# Varying an antibody interface against a DUF4936 protein

The target is a DUF4936 domain-containing protein from unclassified Betaproteobacteria: MTLGYYVYYRVAIDQAERAKRVVAALQQDVLALTGVRGRLLHRRDDPATWMEIYEGIADQRAFDASLAAAVDRCAFSSVLAAGSQRITEIFGPV

The starting binder is an antibody Fv: VH: QVQLVQSGAEVKKPGASVKVSCKASGYTFTLYNMNWMRQAPGQGLEWMGWINTFTGKPTYADKFQGRVTFTLDTSISTAYMELSRLRSDDTAVYYCARRIRLYNDGGFDKWGQGTLVTVSS VL: DVVMTQSPLSLPVTLGQPASISCRSSQSLESIFGNNYLHWYLQKPGQSPQLLIYLASDRAWGVPDRFSGSGSGTDFTLKISRVEAEDVGVYYCMQSLETLRTFGQGTKLEIK

A model of the two together, with the target as the first chain:
Amino acid sequence: MTLGYYVYYRVAIDQAERAKRVVAALQQDVLALTGVRGRLLHRRDDPATWMEIYEGIADQRAFDASLAAAVDRCAFSSVLAAGSQRITEIFGPV
Amino acid sequence: QVQLVQSGAEVKKPGASVKVSCKASGYTFTLYNMNWMRQAPGQGLEWMGWINTFTGKPTYADKFQGRVTFTLDTSISTAYMELSRLRSDDTAVYYCARRIRLYNDGGFDKWGQGTLVTVSS
Amino acid sequence: DVVMTQSPLSLPVTLGQPASISCRSSQSLESIFGNNYLHWYLQKPGQSPQLLIYLASDRAWGVPDRFSGSGSGTDFTLKISRVEAEDVGVYYCMQSLETLRTFGQGTKLEIK
Repeated sequence: MTLGYYVYYRVAIDQAERAKRVVAALQQDVLALTGVRGRLLHRRDDPATWMEIYEGIADQRAFDASLAAAVDRCAFSSVLAAGSQRITEIFGPV
Repeated sequence: QVQLVQSGAEVKKPGASVKVSCKASGYTFTLYNMNWMRQAPGQGLEWMGWINTFTGKPTYADKFQGRVTFTLDTSISTAYMELSRLRSDDTAVYYCARRIRLYNDGGFDKWGQGTLVTVSS
Repeated sequence: DVVMTQSPLSLPVTLGQPASISCRSSQSLESIFGNNYLHWYLQKPGQSPQLLIYLASDRAWGVPDRFSGSGSGTDFTLKISRVEAEDVGVYYCMQSLETLRTFGQGTKLEIK
């Protein structure tokens, strides 16, 4: 019925404060485009590993487009640790 | 049925450029990213990069940065790879391949037939 | 860069016998969700590669159940329970956890 998007990556150690601002702007953009409020967490045992969470997604195609556009507009790659990428996994209800 | 059909073999001189096309059919083009690989004669596979078919944004392997350009024509469901300043060690079969889904990456489930590019003086 | 090391590089096999190919990565391929971003391809003579196994253990559509994948982290195995003549070719592993996708060197399977 509705989907959850779980997006994680590693942030460059010296970019953490800038990354917070980039993701805040990204998630505000996603909220404005889609009505979906994201969350941002870090892994308890590895604070450089962050996760964005977007839930309640009814239209995957529309959300994919909006999320991709928002990521592209914020120059997200500049805050990633070397070799890291956004890993997105999508889950539905059991 | 899903198909990726590439342009024909090319013979080029060192210093020239080559542009290989990859025409997709049987699926929604913008829902699968397009990857490019090459394989020198008798050698293994080497990933060159990929292009997001929805946004048009390419990602290049560092080795090819500055020499390769990926482009799209979504109106005809076609991806292009252009490699410039060709050297003899660029002689290879070049492949396009789509990635399973935009997310939950499961590797490359459909490949083009390959395009032999020969660089010789 | 993630280095993928296959062994053996050459694998002669008698028809009907099992075969096993190893792939080792220089760093873990396991996502925080427990998926292993490791895939196996077969390139038959004169053909483009074809996907056999994705995410370490899932068979691609149409792949016979005599092919199986296993492993996690840095060590992965492709097994063929009974080799058939159509299985001849070069087998490649590939990782996709890092931005730069890298392949193993290939394992050439031949009927002896």

The site spans helix, strands and a loop. VH meets the helix from D64 to D72 and reaches strand residues T88 and I90. VL covers the strand surface around Y8, I87 and E89 and hydrogen-bonds to the G83–Q85 loop.

Binder residues carry a VH or VL prefix, target residues have none, and numbering is sequential along each chain. All structures and binding outcomes here are computed, not measured.

## 1. VL I32->P + VL L97->F

VL I32 touches Y8 and M51 and hydrogen-bonds to Y8 through its backbone. VL L97 touches I87, with a backbone hydrogen bond to Q85. In this variant, predicted recognition is poorer than in the running best, the starting design.

Phenylalanine adds contact with Y8, while proline, lacking a backbone NH, loses the Y8 bond and also leaves M51. Either mutation could be responsible.

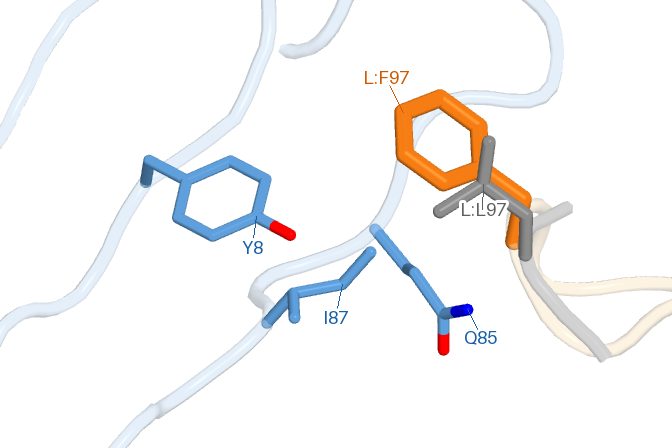
VL L97->F beside Y8, Q85 and I87, with the old side chain gray, the new one orange and target residues blue. Dashes in these pictures mark polar contacts in a single prediction; only those that persist from model to model count as bonds in the text.

## 2. VL F33->M + VL E98->T

VL F33 nestles among Y6, Y8, M51, E89 and F91. VL E98 forms a salt bridge with R10 and a backbone hydrogen bond to Q85. Changing the pair hurts predicted binding.

The variant has no reliably modelled pose. Losing aromatic packing or the charge pair could explain the decline.

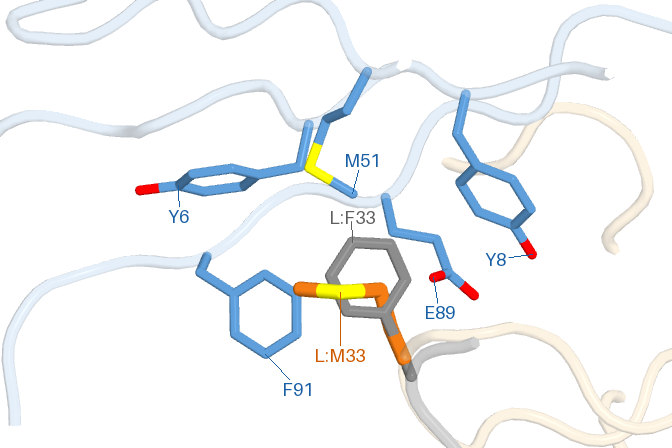
VL F33->M among Y6, Y8, M51, E89 and F91.

## 3. VH F54->V + VL T99->V

VH F54 rests on A65, while VL T99 hydrogen-bonds to the backbones of G83 and S84. Under these mutations, the interface is predicted to become stronger, and both are carried forward.

VH V54 makes no consistent contact here. VL V99 keeps the backbone bond to G83 and trades the S84 bond for packing against G83 and Q85. A nonpolar side chain may suit this loop, though neither mutation is tested alone.

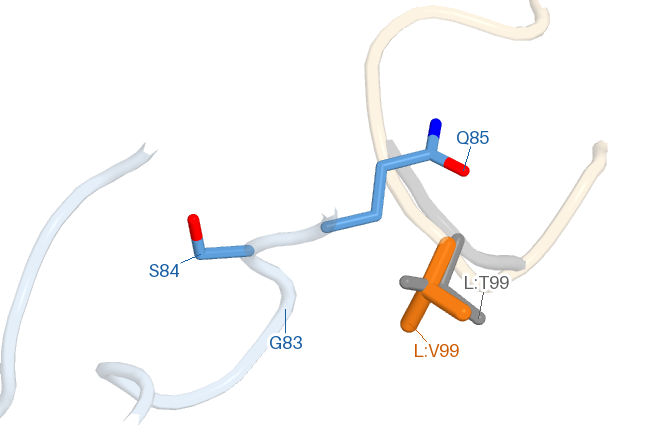
VL T99->V beside G83, S84 and Q85.

## 4. VH T55->R + VH K57->A

VH T55 now lies against D72, while VH K57 only grazes D72 and S77. With both mutations included, the binder is expected to track the running best closely, and neither is kept.

Arginine touches D72 and hydrogen-bonds to its backbone, perhaps standing in for the lost lysine, while alanine finds no regular partner. Elsewhere, VH L102 gains contact with L67 and VH L31 loses R61.

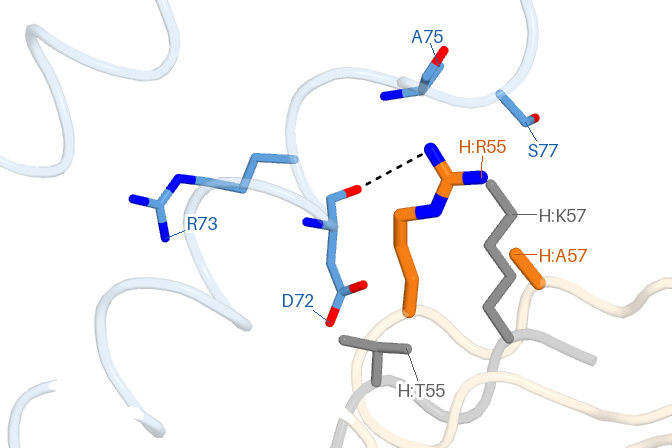
VH T55->R + VH K57->A near D72, R73, A75 and S77.

## 5. VH R101->L + VL I32->W

VH R101 skims D64, A65 and A68, and VL I32 contacts Y8 and M51. Introduced into this binder, the pair is a setback for predicted binding.

Tryptophan keeps the old contacts and adds R43 and T49, while leucine has no lasting contact. The contacts don't explain the decline, though added bulk or lost positive charge near D64 might.

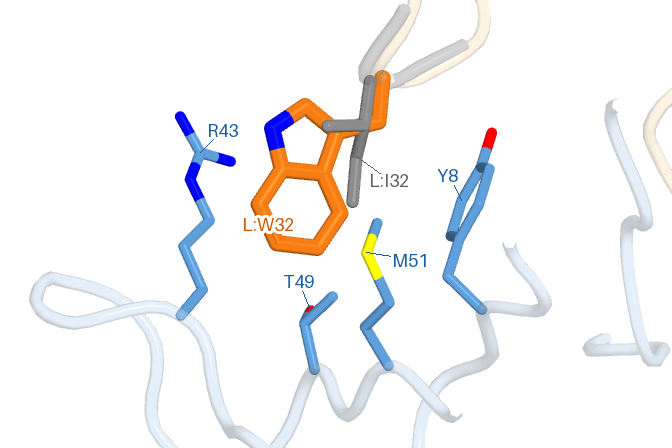
VL I32->W among Y8, R43, T49 and M51.

## 6. VH N104->L + VL Y37->I

VH N104 has no stable partner in the running best, whereas VL Y37 leans on I87 and hydrogen-bonds to E89. In this variant, computed recognition is far poorer.

No dependable pose emerges. Isoleucine lacks tyrosine's reach and hydroxyl, so the E89 bond is a likely casualty, although the VH mutation may contribute.

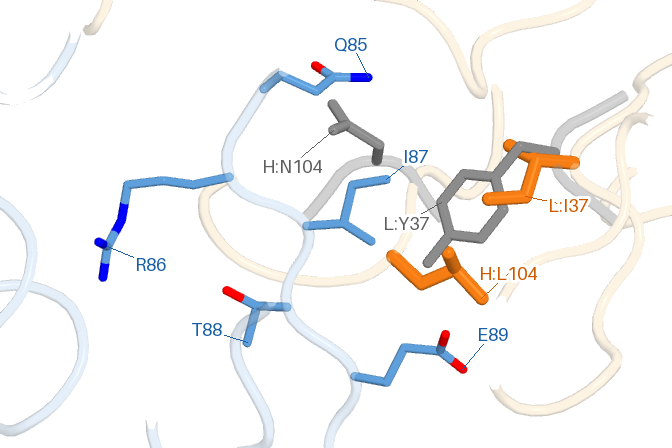
VH N104->L + VL Y37->I near Q85, I87, T88 and E89.

## 7. VH T55->V + VL R101->N

VH T55 touches D72, and VL R101 hydrogen-bonds to Q85. What about changing these two? It helps predicted binding, making this the running best.

Valine spreads across A68, A69 and D72, while asparagine holds no steady contact. VH K57 also gains a salt bridge with D72, and VH Y103 reaches Y5. Nonpolar packing on the helix's alanines plausibly helps, though the gain belongs to the pair.

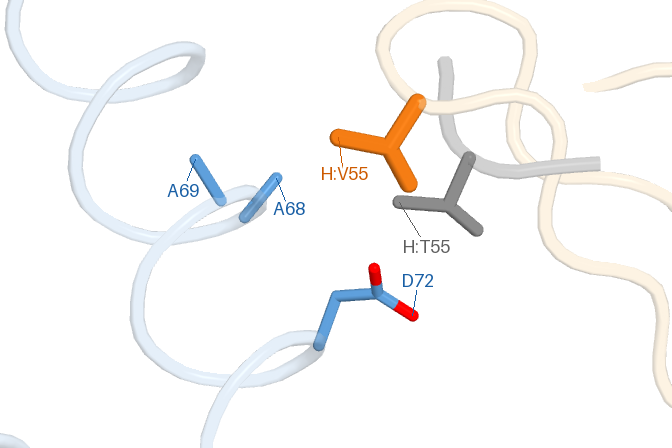
VH T55->V beside A68, A69 and D72.

## 8. VL N35->R + VL L97->P

VL N35 hydrogen-bonds to E89, and VL L97 engages Q85 and I87. Under these mutations, the modelled interface becomes much weaker.

The new contacts are uncertain. Arginine may be too long for this spot despite its complementary charge, and proline may distort the backbone that meets Q85.

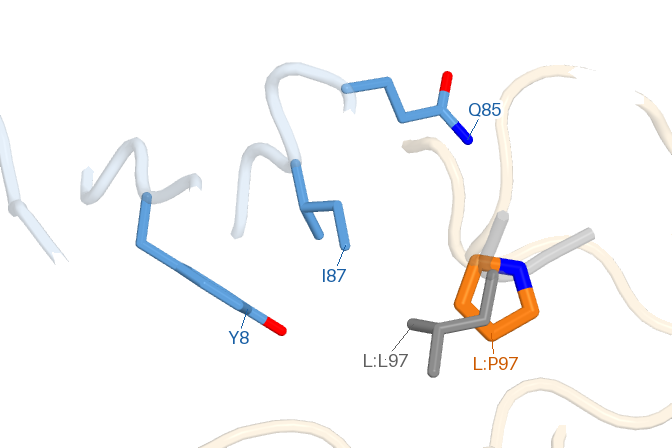
VL L97->P near Y8, Q85 and I87.

## 9. VL F33->M + VL Y37->W

VL F33 occupies the aromatic patch of Y6, Y8 and F91, while VL Y37 contacts I87 and E89. As long as both mutations are included, the binder is expected to underperform the running best by a wide margin.

The binder cannot be placed with confidence. Methionine again removes the ring, and tryptophan probably cannot reproduce tyrosine's bond to E89.

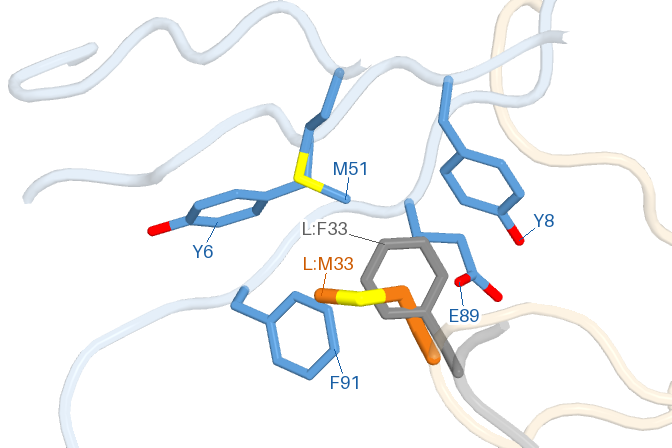
VL F33->M with Y6, Y8, M51, E89 and F91.

## 10. VH L102->E + VL S31->R

VH L102 sits against D64. VL S31 touches Y8 and hydrogen-bonds to E89. Introduced together, these mutations are a major setback for predicted binding.

Without a trustworthy pose, the reasons are tentative: glutamate may repel D64, and arginine may overfill the space that serine occupies.

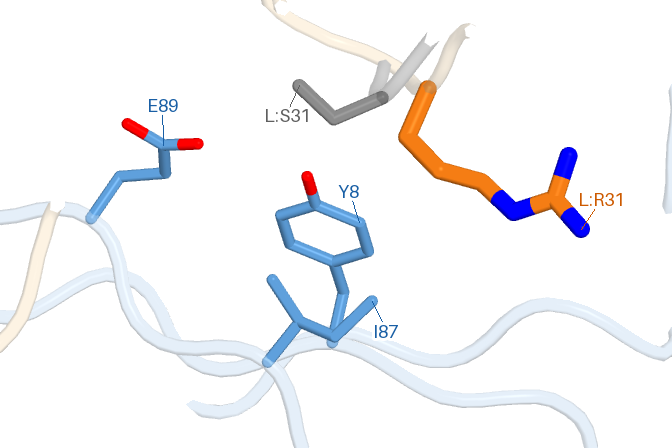
VL S31->R beside Y8, I87 and E89.

## 11. VH V55->H + VL V99->Q

VH V55 covers A68, A69 and D72, and VL V99 lies against G83 and Q85. In this variant, predicted recognition falls far below that of the running best.

Histidine loses A68, and glutamine retains only the backbone bond to G83. The salt bridge from VH K57 to D72 also disappears, as does packing between VL E98 and G83. Compact valines seem to fit these surfaces better than larger, polar residues.

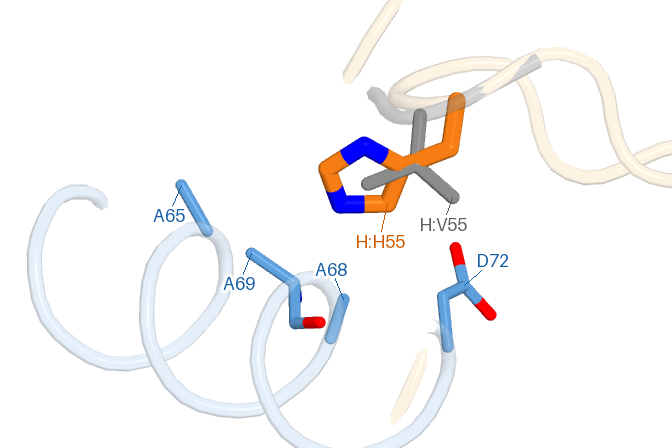
VH V55->H near A65, A68, A69 and D72.

## 12. VH Y103->T + VL L97->T

VH Y103 contacts Y5, D64, T88 and I90 and hydrogen-bonds to D64, while VL L97 rests on I87. Consider threonine at both positions: it badly hurts predicted binding.

The pose is unresolved. Threonine is probably too short to bridge helix and strands as tyrosine does, and it offers I87 less nonpolar surface than leucine.

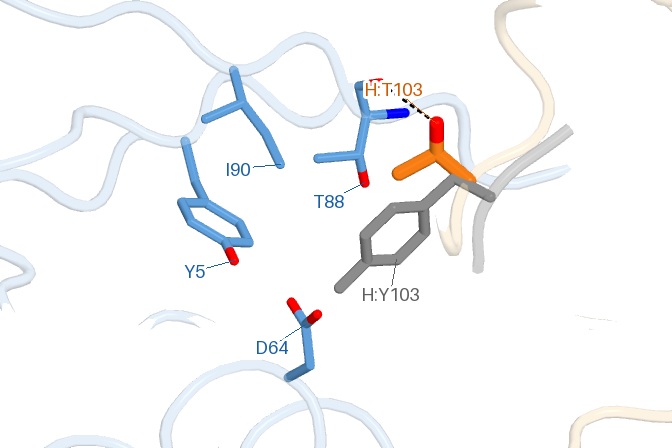
VH Y103->T among Y5, D64, T88 and I90.

## 13. VH K57->Y + VL F33->R

VH K57 pairs with D72, and VL F33 fills the aromatic patch. Under these mutations, the interface is expected to become far weaker.

No convincing arrangement is found. Tyrosine cannot supply the salt bridge, and arginine would bring charge into largely hydrophobic surroundings, so both may carry a cost.

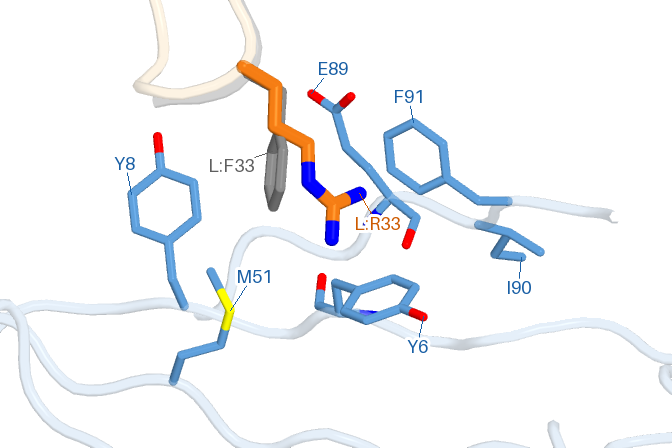
VL F33->R laid onto the earlier design's pose, near Y6, Y8, M51 and F91.

## 14. VL S31->T + VL L97->V

VL S31 contacts Y8 and E89, and VL L97 contacts Q85 and I87. With this pair included, the binder is predicted to underperform the running best.

Threonine preserves serine's contacts and adds I87. Valine keeps the backbone bond to Q85 but no longer reaches I87, suggesting that leucine's length matters, although threonine's extra methyl could also interfere.

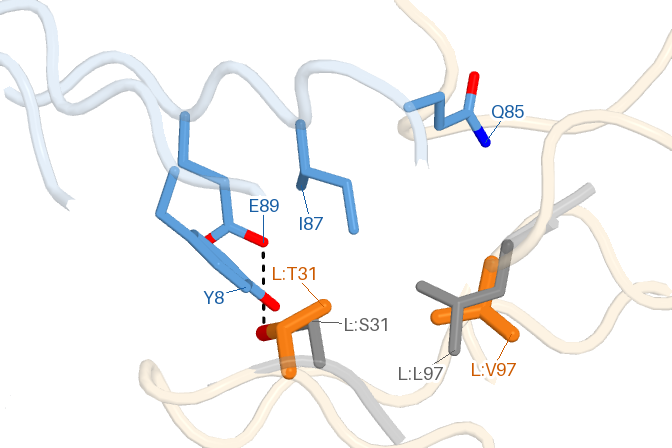
VL S31->T + VL L97->V beside Y8, Q85, I87 and E89.

## 15. VH N104->H + VL S31->Y

VH N104 now touches Q85, while VL S31 sits by Y8 and E89. Introduced into this binder, the two rings are a large setback for computed binding.

The model gives no firm placement. Crowding at VL position 31 would fit the arginine and threonine variants too, but each case includes a second mutation.

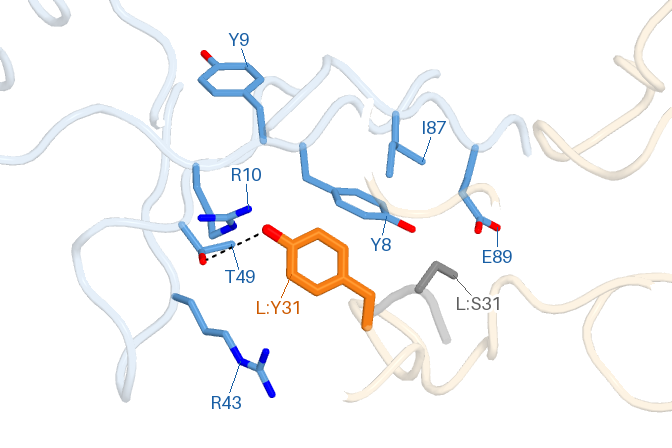
VL S31->Y near Y8, R10, R43, I87 and E89.

## 16. VL L97->P + VL V99->A

VL L97 and VL V99 make backbone hydrogen bonds to Q85 and G83, respectively, and together pack against those residues and I87. In this variant, predicted recognition is much poorer.

The bound geometry is unclear. Proline may bend the binder's loop out of register, while alanine would leave less surface for packing.

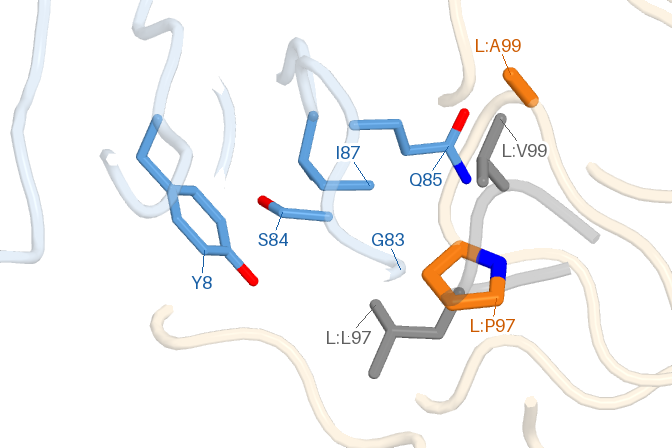
VL L97->P + VL V99->A laid onto the earlier design's pose, near G83, Q85 and I87.

## 17. VH K57->R + VL I32->P

VH K57 forms the D72 salt bridge, and VL I32 meets Y8 through packing and a backbone hydrogen bond. As for this pair, it leaves predicted binding about unchanged and is not kept.

Arginine maintains the bridge and adds packing on D72. Proline touches Y8 without the bond, while VH Y103 loses packing on D64 and VL F33 on Y8. Either arginine offsets these losses, or proline costs little and variant 1 suffers mainly from its phenylalanine.

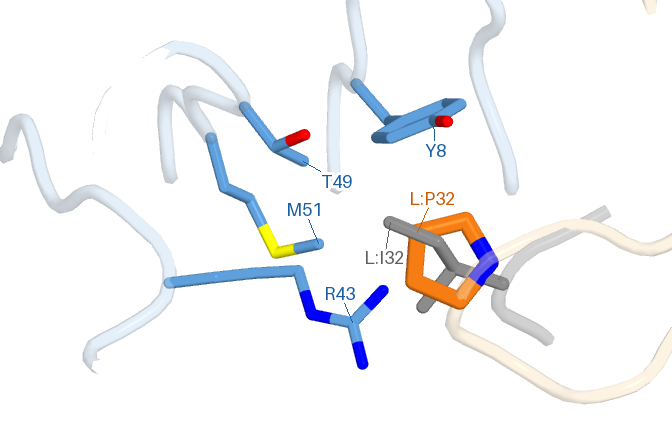
VL I32->P beside Y8, R43, T49 and M51.

## 18. VH L31->D + VH N104->T

VH L31 lies against R61, and VH N104 against Q85. Under these mutations, the predicted interface becomes much stronger, and both are kept.

Aspartate forms a salt bridge with R61, while threonine maintains the Q85 contact. Matching the arginine's charge is the likeliest explanation, though threonine's share cannot be separated.

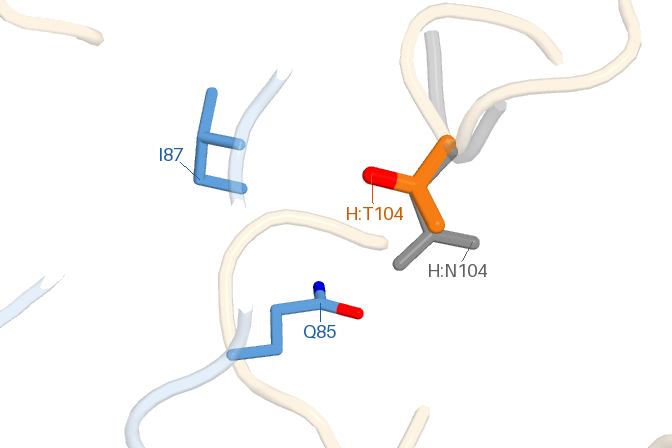
VH N104->T near Q85 and I87.

## What this target wants from a binder

Variant 18 is the best overall, with far better predicted binding than the start. It carries VH L31->D + VH F54->V + VH T55->V + VH N104->T + VL T99->V + VL R101->N.

Its sequence is: VH: QVQLVQSGAEVKKPGASVKVSCKASGYTFTDYNMNWMRQAPGQGLEWMGWINTVVGKPTYADKFQGRVTFTLDTSISTAYMELSRLRSDDTAVYYCARRIRLYTDGGFDKWGQGTLVTVSS VL: DVVMTQSPLSLPVTLGQPASISCRSSQSLESIFGNNYLHWYLQKPGQSPQLLIYLASDRAWGVPDRFSGSGSGTDFTLKISRVEAEDVGVYYCMQSLEVLNTFGQGTKLEIK

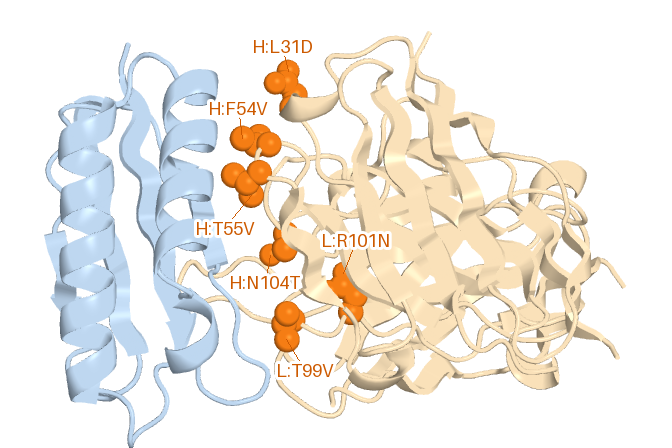
The whole final complex, with the target pale blue, the binder pale orange and side chains that differ from the start as orange spheres.

Because the mutations come in pairs, preferences at single positions are inferences. On the strands, the predictions favor an aromatic ring at VL F33 and hydrogen bonds to E89 from a small VL S31, VL N35 and VL Y37. Along the loop, they favor backbone hydrogen bonds from VL S96 through VL V99, with VL L97 long enough to reach I87 and VL V99 packed against G83 and Q85.

On the helix, they favor compact, nonpolar VH V54 and VH V55 over the alanines, flanked by complementary charges: VH D31 for R61, and lysine or possibly arginine at VH position 57 for D72. VH Y103 supplies the ring and hydroxyl that link helix to strands.

The predictions argue against bulk at VL S31 or VL N35, replacing the rings of VL F33, VL Y37 or VH Y103, and proline or shorter side chains at VL L97. They also disfavor negative charge beside D64 and larger polar residues at VH V55 and VL V99.